The target was an iron-sulfur cluster assembly protein, possibly a single domain of it. The binder was a nanobody, a single antibody domain that contacts its target mainly through three loops, CDR1, CDR2 and CDR3. Residues were numbered sequentially along each chain, not by an antibody scheme.

Target sequence: MEGESKTADGLTTAKVYAKLREIHDPEIGAPITEIKLIDQVDIKDGVVAVKFHLTIPFCPPFFAVKIATDIVDAVSTLDGVKSVSLEVSNHYLADKLNKLFAARKSRDVTSNSLPVAHA

Starting nanobody: QVQLQESGGGLVQAGGSLRLSCAASGIISSDDLLAWYRQTPGKQRERIAIIAGNGYTYYVDSVKGRFTISRDDAKNTMYLQMNSLIPEDTAVYYCNLRRYTPGGMEEFWGRGTQVTVSS

Modelled complex:
Amino acid sequence: MEGESKTADGLTTAKVYAKLREIHDPEIGAPITEIKLIDQVDIKDGVVAVKFHLTIPFCPPFFAVKIATDIVDAVSTLDGVKSVSLEVSNHYLADKLNKLFAARKSRDVTSNSLPVAHA
Amino acid sequence: QVQLQESGGGLVQAGGSLRLSCAASGIISSDDLLAWYRQTPGKQRERIAIIAGNGYTYYVDSVKGRFTISRDDAKNTMYLQMNSLIPEDTAVYYCNLRRYTPGGMEEFWGRGTQVTVSS
């Protein structure tokens, strides 16, 4: 019963990487996949976990936040994504950044923490 | 505190090659980003190539496949190999070093070297 990689038409790591290729490192300017910043992509029950690292440990932490925001925005456009979980490494503030990412792990438009205007 | 000194500029015929060098007055760290920029009269200075300490490189489209940036940290020097030159490559070329610390970013520039490509 382990249908594992036979993979119906669904959310796949290949589709996630295609979206990640659209994201550029704000300092170097290259696609983050081309400079190999993505360390791991896992998919479980609609949760996409992405681990990435930075090339410069002392860069301003908002570069990591920018990349993280871009990853969430791009991956969330894929059918079947319920949330995106992030982990960053190779930064002097990695622990603080990862706490921030955990607090903001999901941007689901079906969330109703705020009233939706009538449409 | 880092001083950068370019060399290797000059006049070259179209289709020719030129190698620019940039020597640093101190130790180049693996955390330093090294880049080449160029500027033509009336235009903003453009970064054309960048190399990180882990060896990742990135180029603007106009020079991809023709220019190669490299670094020799043991000699505190970076290079730009310029092949298949065209008149549009005529510019002042600047080397650049960005150094990040927890206290911020420092940026250092060379004085520039003229490259003139004749038809």
């Amino acid at each position: 019963m382990e249908g594992e990689s036979k993979t119906a038409d669904g959310l796949t790591t290949a589709k996630v990487y295609a979206k990640l290729r659209e994201i550029h490192d704000p300092e170097i300017g290259a696609p983050i996949t081309e400079i190999k910043l993505i360390d791991q992509v896992d998919i479980k029950d609609g949760v996409v976990a992405v681990k990435f690292h930075l090339t410069i440990p002392f860069c301003p932490p908002f570069f990591a936040v920018k990349i993280a925001t871009d990853i969430v925005d791009a991956v969330s456009t894929l059918d079947g994504v319920k949330s995106v979980s992030l982990e960053v490494s190779n930064h002097y503030l990695a622990d603080k950044l990862n706490k921030l990412f955990a607090a903001r792990k999901s941007r689901d438009v079906t969330s109703n923490s705020l009233p939706v205007a009538h449409a | 505190q880092v001083q950068l000194q370019e060399s290797g500029g000059g006049l070259v015929q179209a289709g020719g090659s030129l190698r620019l060098s940039c020597a640093a007055s101190g130790i180049i760290s693996s955390d330093d980003l090294l880049a080449w920029y160029r500027q033509t009269p009336g235009k903003q200075r453009e970064r054309i190539a960048i190399i990180a300490g882990n060896g990742y490189t990135y180029y603007v489209d106009s020079v991809k496949g023709r220019f190669t940036i490299s670094r020799d940290d043991a000699k505190n020097t970076m290079y730009l190999q310029m092949n298949s030159l065209i008149p549009e490559d005529t510019a002042v070329y600047y080397c650049n070093l960005r150094r990040y610390t927890p206290g911020g970013m420092e940026e250092f520039w060379g004085r520039g070297t003229q490259v003139t490509v004749s038809s």

The starting design was modelled across two neighboring stretches of the target: Glu27 to Leu37, and His53 to Pro60, with Tyr92 at the edge. From CDR1, the binder's Asp31 packed on the target's Pro57, and Leu33 on Glu27 and Ile56. Arg47, a framework residue, hydrogen-bonded to the backbone of Glu27 and Ile28. In CDR2, Ile50 and Tyr58 lay against the target's Ile28, with Tyr58 reaching Gly29 and Ala30, while Tyr56 covered Ile35, Lys36 and Thr55. In CDR3, Arg98 formed a salt bridge with Glu27, Tyr100 hydrogen-bonded to Glu27 and packed on Ile56, Phe58, Cys59 and Pro60, and Pro102 sat on Phe58 and Tyr92.

Structures and outcomes alike were computed, not measured: each effect came from comparing a structure prediction model's scores for the interface. Each candidate was built from the running best, which at first was the starting design.

## Candidate 1: N54L + Y58F

With N54L + Y58F, binding was predicted to come out weaker than for the running best. Both substitutions were in CDR2. Asn54 had only grazed the target's Thr55, while Tyr58 had packed on Ile28, Gly29 and Ala30. Neither new side chain could be placed with confidence, so the contacts did not explain the drop, and the two changes could not be separated. The starting design remained the running best.

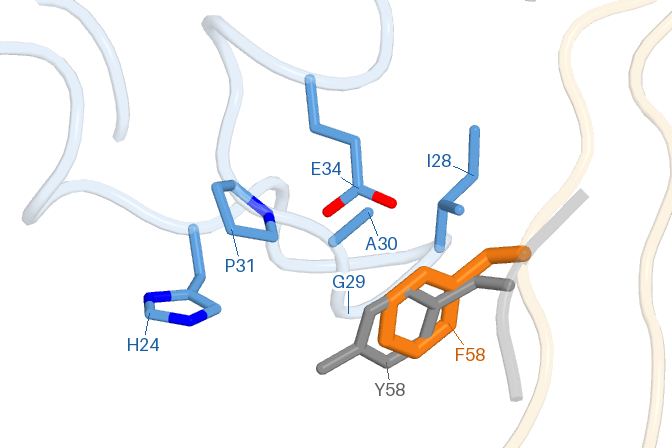
Y58F in the binder, with the old side chain in gray, the new one in orange and target residues, including Ile28, Gly29 and Ala30, in blue. Only one of the repeated predictions is pictured each time, with dashes for its possible hydrogen bonds; the text follows the consensus of the predictions, so the two can differ.

## Candidate 2: I50V

Here I50V was examined, and predicted binding to the target was essentially unaffected by it. Ile50, in CDR2, had packed on the target's Ile28, and the slightly smaller Val50 touched the same residue only lightly. Both side chains are greasy and branched, which may be why so little changed. The substitution was not carried forward.

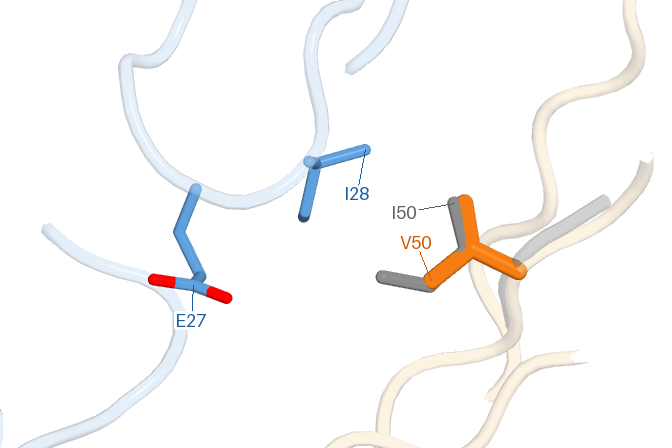
I50V in the binder, shown with the target's Glu27 and Ile28.

## Candidate 3: T101W

T101W was computed against the running best, and the predicted outcome was about flat for binding. Thr101, in CDR3, had made only slight contact with the target's Phe58. Trp101 did no more, despite its large aromatic ring. The added bulk probably mattered little because it found no new surface to cover. The running best stayed as it was.

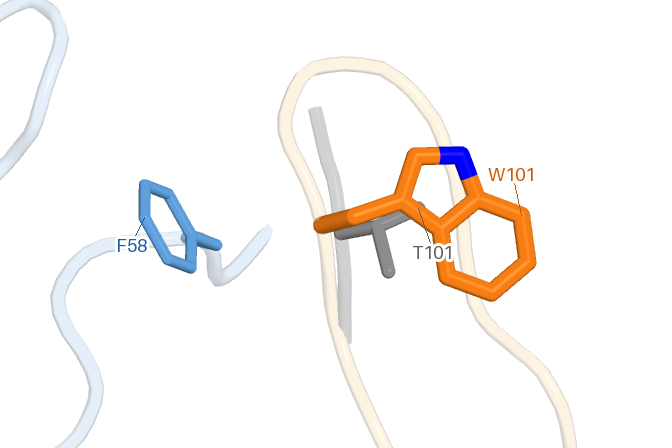
T101W in the binder, shown with the target's Phe58.

## Candidate 4: A52W

The model said that A52W weakened the interface with the target by a large margin. Ala52, in CDR2, had been a small side chain just touching the target's Ile28. Trp52 had no confidently modelled position, so its contacts could not be read. A plausible inference is that the space here was too tight for so large a side chain. Ala52 was kept.

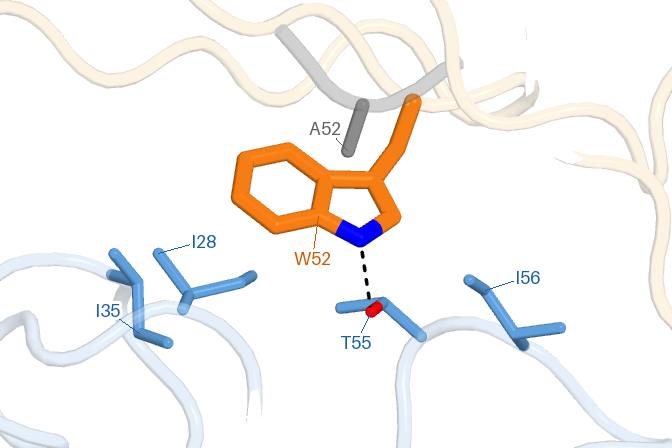
A52W in the binder, shown with the target's Ile28, Ile35, Thr55 and Ile56.

## Candidate 5: D31N

For D31N, predicted binding to the target was higher. Asp31, in CDR1, had packed on the target's Pro57. The side chain of Asn31 instead packed on Phe58 and hydrogen-bonded to that residue's backbone. Asparagine is close to aspartate in size but carries no charge, and the likely benefit was this new polar contact made without a negative charge. D31N was carried forward, making this design the running best.

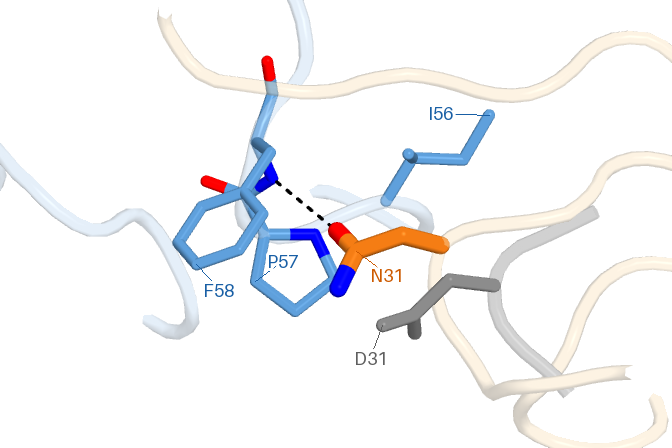
D31N in the binder, shown with the target's Ile56, Pro57 and Phe58.

## Candidate 6: Y56S + Y100R

With Y56S + Y100R, binding was predicted to come out weaker than for the running best. In CDR2, Tyr56 had packed on the target's Ile35, Lys36 and His53, whereas Ser56 only brushed Ile35 and Thr55. In CDR3, Arg100 replaced Tyr100's hydrogen bond to Glu27 with a salt bridge, but it packed on Pro60 alone, giving up Ile56, Phe58 and Cys59. Lost nonpolar packing probably outweighed the added charge pairing, though the pair left each substitution's share unknown. Neither was kept.

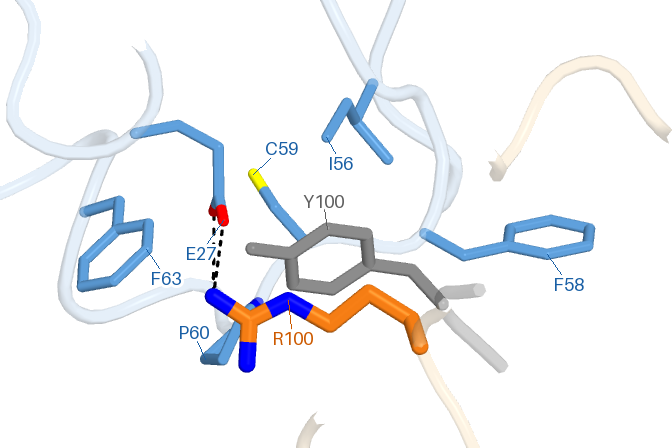
Y100R in the binder, shown with target residues including Glu27, Ile56, Phe58, Cys59 and Pro60.

## Candidate 7: Y56A

Here Y56A was examined, and predicted binding to the target was enhanced by it. Tyr56 had spread over the target's Ile35, Lys36 and His53, while Ala56 kept only the packing on Ile35. A gain from fewer contacts is not something the contact list explains. One possibility is that a small nonpolar side chain simply fitted better against Ile35. Y56A joined D31N in the running best.

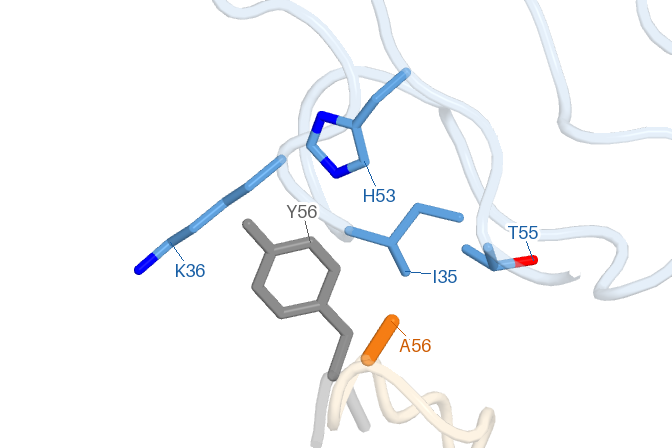
Y56A in the binder, shown with the target's Ile35, Lys36, His53 and Thr55.

## Candidate 8: N31Q + Y58T

N31Q + Y58T was computed against the running best, and the predicted outcome was negative for binding. In CDR1, Gln31 still packed on the target's Pro57 and Phe58 but lost the hydrogen bond to the Phe58 backbone. In CDR2, Tyr58 had packed on Ile28, Ala30, Pro31 and Glu34, and the smaller Thr58 kept only Ala30. Either loss could have contributed, and the pair did not show which mattered more. Asn31 and Tyr58 stayed.

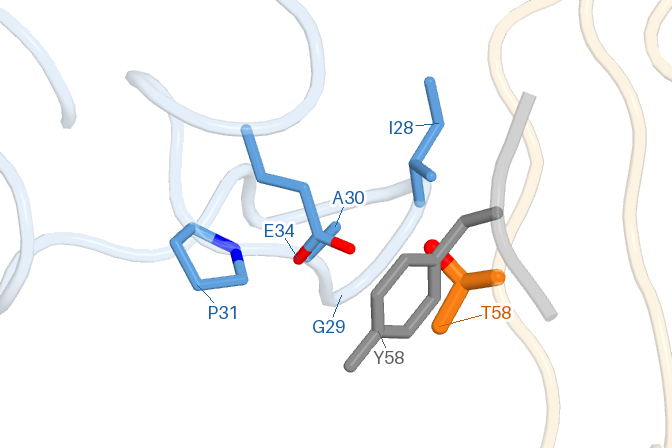
Y58T in the binder, shown with the target's Ile28, Gly29, Ala30, Pro31 and Glu34.

## Candidate 9: A52Y

The model said that A52Y weakened the interface with the target, again by a large margin. Ala52 had packed on the target's Thr55, and Tyr52 added Ile28 and Ile56. Elsewhere, however, Asn31 lost its hydrogen bond to the Phe58 backbone, Leu33 its packing on Glu27, and Asn54 its packing on Thr55. The larger ring may have gained its own contacts by disturbing its neighbors. Ala52 was kept.

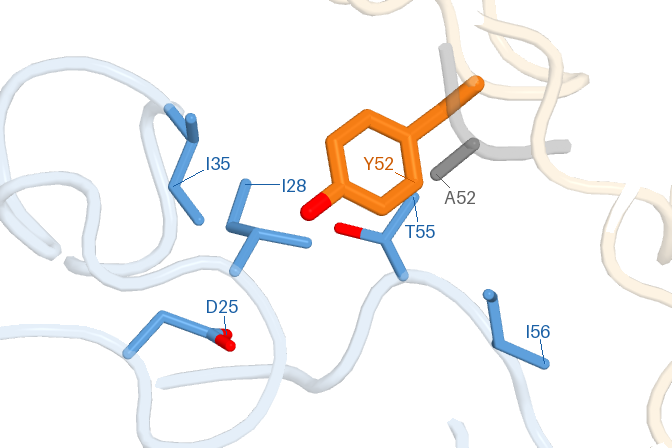
A52Y in the binder, shown with target residues including Ile28, Ile35, Thr55 and Ile56.

## Candidate 10: P102F

For P102F, predicted binding to the target was lower. Pro102, in CDR3, had packed on the target's Phe58 and Tyr92, and Phe102 packed on the same two residues. The binder's Asn54 even gained a hydrogen bond to the target's His53. The contacts therefore did not explain the decline. Pro102 remained in the running best.

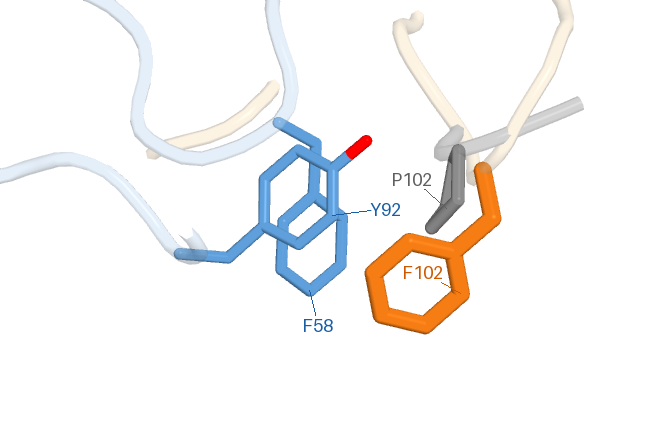
P102F in the binder, shown with the target's Phe58 and Tyr92.

## Candidate 11: I50V + Y58N

With I50V + Y58N, binding was predicted to come out stronger than for the running best. Both substitutions were in CDR2. Val50 kept the packing on the target's Ile28. Asn58 gave up Tyr58's contacts with Pro31 and Glu34, but held Ile28 and Ala30 and added a side-chain hydrogen bond to the Ile28 backbone. That bond may have helped. I50V alone had been about neutral in the starting design, which hints at Y58N, but Y58N was never tested alone. Both were carried forward.

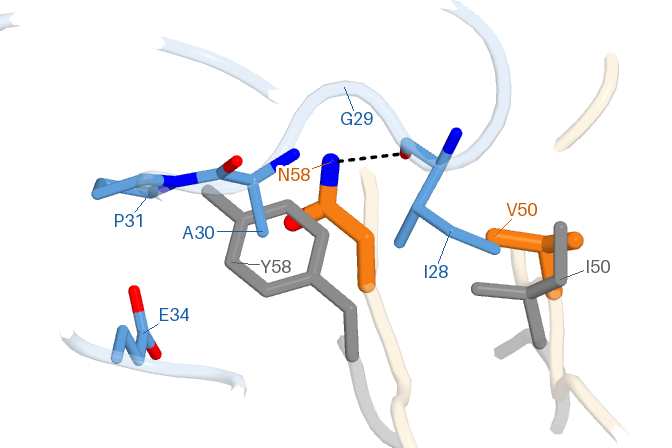
I50V + Y58N in the binder, shown with target residues including Ile28, Gly29 and Ala30.

## Candidate 12: L33H + P102G

Here L33H + P102G was examined, and predicted binding to the target was greatly diminished by it. In CDR1, His33 kept Leu33's packing on the target's Glu27 and Ile56, and added Ile28 and a hydrogen bond to Thr55. In CDR3, Gly102 lost Pro102's packing on Phe58 and Tyr92, leaving a hydrogen bond from its own backbone to Tyr92. Arg98 also lost its salt bridge with Glu27, and Asn31 its bond to Phe58. Those losses probably outweighed the gains, but the two substitutions could not be told apart. Neither was kept.

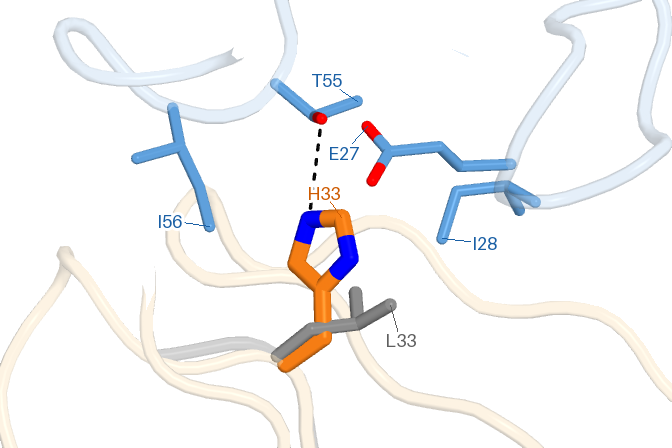
L33H in the binder, shown with the target's Glu27, Ile28, Thr55 and Ile56.

## Candidate 13: A52N

A52N was computed against the running best, and the predicted outcome was strongly negative for binding. Ala52 had lightly touched the target's Ile28 and Thr55, whereas Asn52 packed on both and hydrogen-bonded to Thr55. The contacts alone would have suggested a gain, so they did not explain the result. Asparagine is larger and more polar than alanine, and its size may again have been the problem. Ala52 was retained.

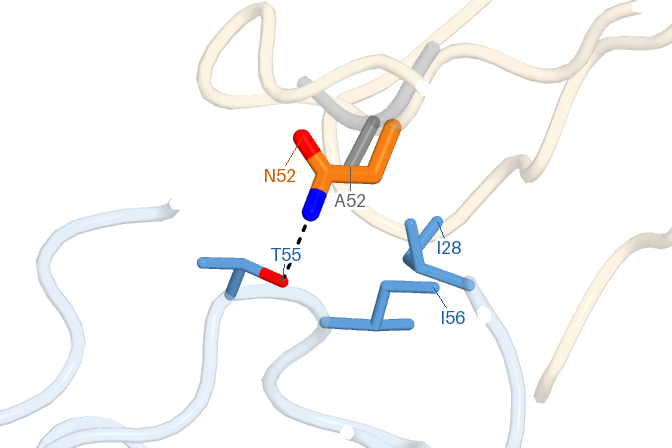
A52N in the binder, shown with the target's Ile28, Thr55 and Ile56.

## Candidate 14: Y100V

The model said that Y100V weakened the interface with the target by a large margin. Tyr100 had hydrogen-bonded to the target's Glu27 and packed on Ile56, Phe58, Cys59 and Pro60. Val100 still packed on Ile56, Phe58 and Cys59, but lost Pro60 and the hydrogen bond, which valine's nonpolar side chain cannot make. Asn31's bond to the Phe58 backbone disappeared too. The loss of both polar contact and aromatic surface probably explained the drop. Tyr100 stayed.

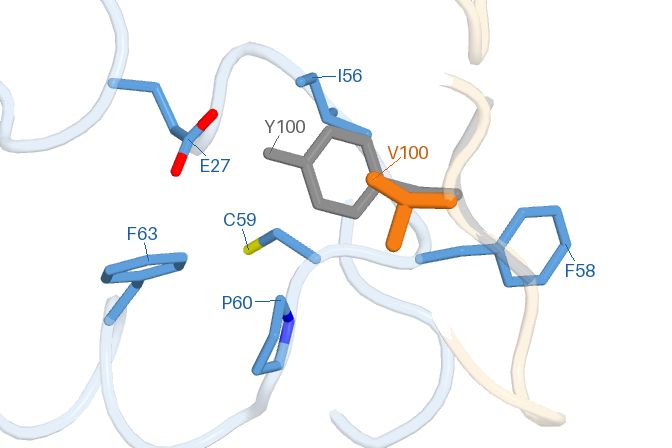
Y100V in the binder, shown with target residues including Glu27, Ile56, Phe58, Cys59 and Pro60.

## Candidate 15: S30G + A56Y

For S30G + A56Y, predicted binding to the target was lower. In CDR1, Gly30 made the same faint contacts with the target's Thr55, Ile56 and Pro57 as Ser30 had. In CDR2, Tyr56, the starting residue, brought back wide contact: packing on Ile35, Leu37 and Thr55, and hydrogen bonds to His53 and the backbone of Ile35 and Lys36. More contacts did not mean a better prediction, and the list did not say why. The pair left the cause open, although the result agreed with the earlier gain from Y56A. Neither was kept.

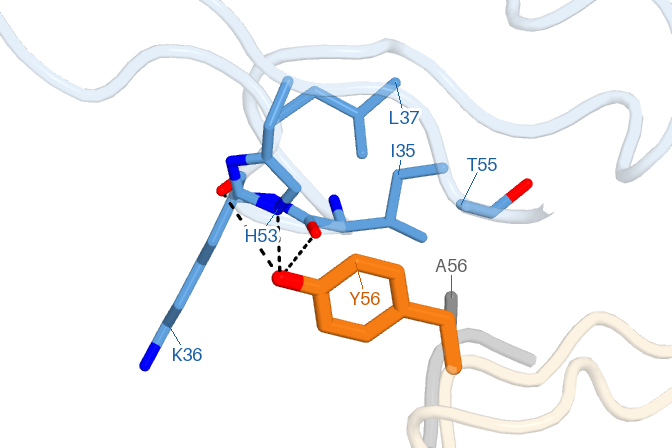
A56Y in the binder, shown with the target's Ile35, Lys36, Leu37, His53 and Thr55.

## Candidate 16: A56W

With A56W, binding was predicted to come out far weaker than for the running best. Ala56 had packed on the target's Ile35 alone. Trp56 packed on Ile35 and Lys36 and hydrogen-bonded to the Ile35 backbone, yet Asn31 lost its bond to the Phe58 backbone. The bulky ring may have cost more in fit than it earned in contact. Ala56 stayed.

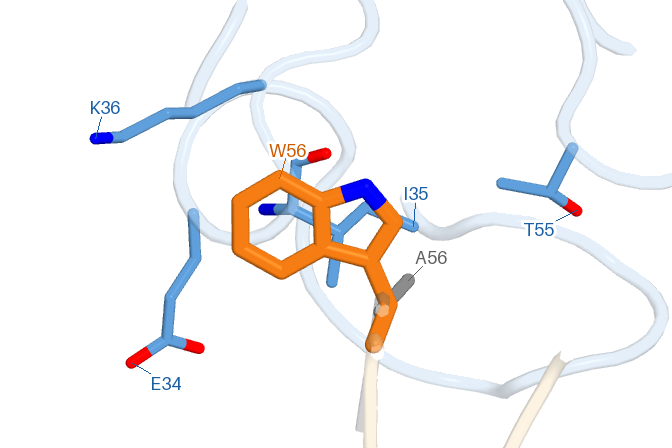
A56W in the binder, shown with the target's Glu34, Ile35, Lys36 and Thr55.

## The final design

The overall best was the design from candidate 11, carrying D31N, I50V, Y56A and Y58N. It was predicted to bind far better than the starting design, with a confidently modelled interface.

Final nanobody: QVQLQESGGGLVQAGGSLRLSCAASGIISSNDLLAWYRQTPGKQRERIAVIAGNGATNYVDSVKGRFTISRDDAKNTMYLQMNSLIPEDTAVYYCNLRRYTPGGMEEFWGRGTQVTVSS

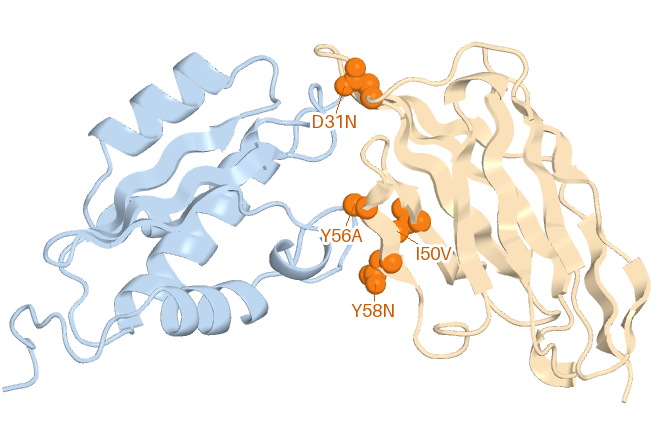
The whole final complex, with the target in pale blue, the binder in pale orange and the side chains that differ from the start as orange spheres.

## What this target wants from a binder

The predictions favored a binder that paired polar contacts around the target's Glu27 and Ile28 with snug packing on Ile56 to Pro60. Position 100 carried much of this: tyrosine met both needs, valine alone was far worse, and arginine was worse when paired with Y56S. At position 31, the predictions favored a neutral asparagine that hydrogen-bonded to the Phe58 backbone. Glutamine lost that bond, but was tried only alongside Y58T.

Position 52 favored alanine, since tryptophan, tyrosine and asparagine were all far worse. Position 56 also favored alanine over larger aromatic residues. Position 50 accepted isoleucine or valine against Ile28, and asparagine at 58 looked promising, though its gain came together with I50V. Proline at 102 was favored over phenylalanine, while the harm from glycine there could not be separated from that of L33H. Arg47 and Arg98 made steady-looking polar contacts with the Glu27 region but were never varied, so their importance remained an inference.

The main thing to avoid was filling space for its own sake: at positions 52 and 56, larger side chains often gained contacts while the predicted binding fell.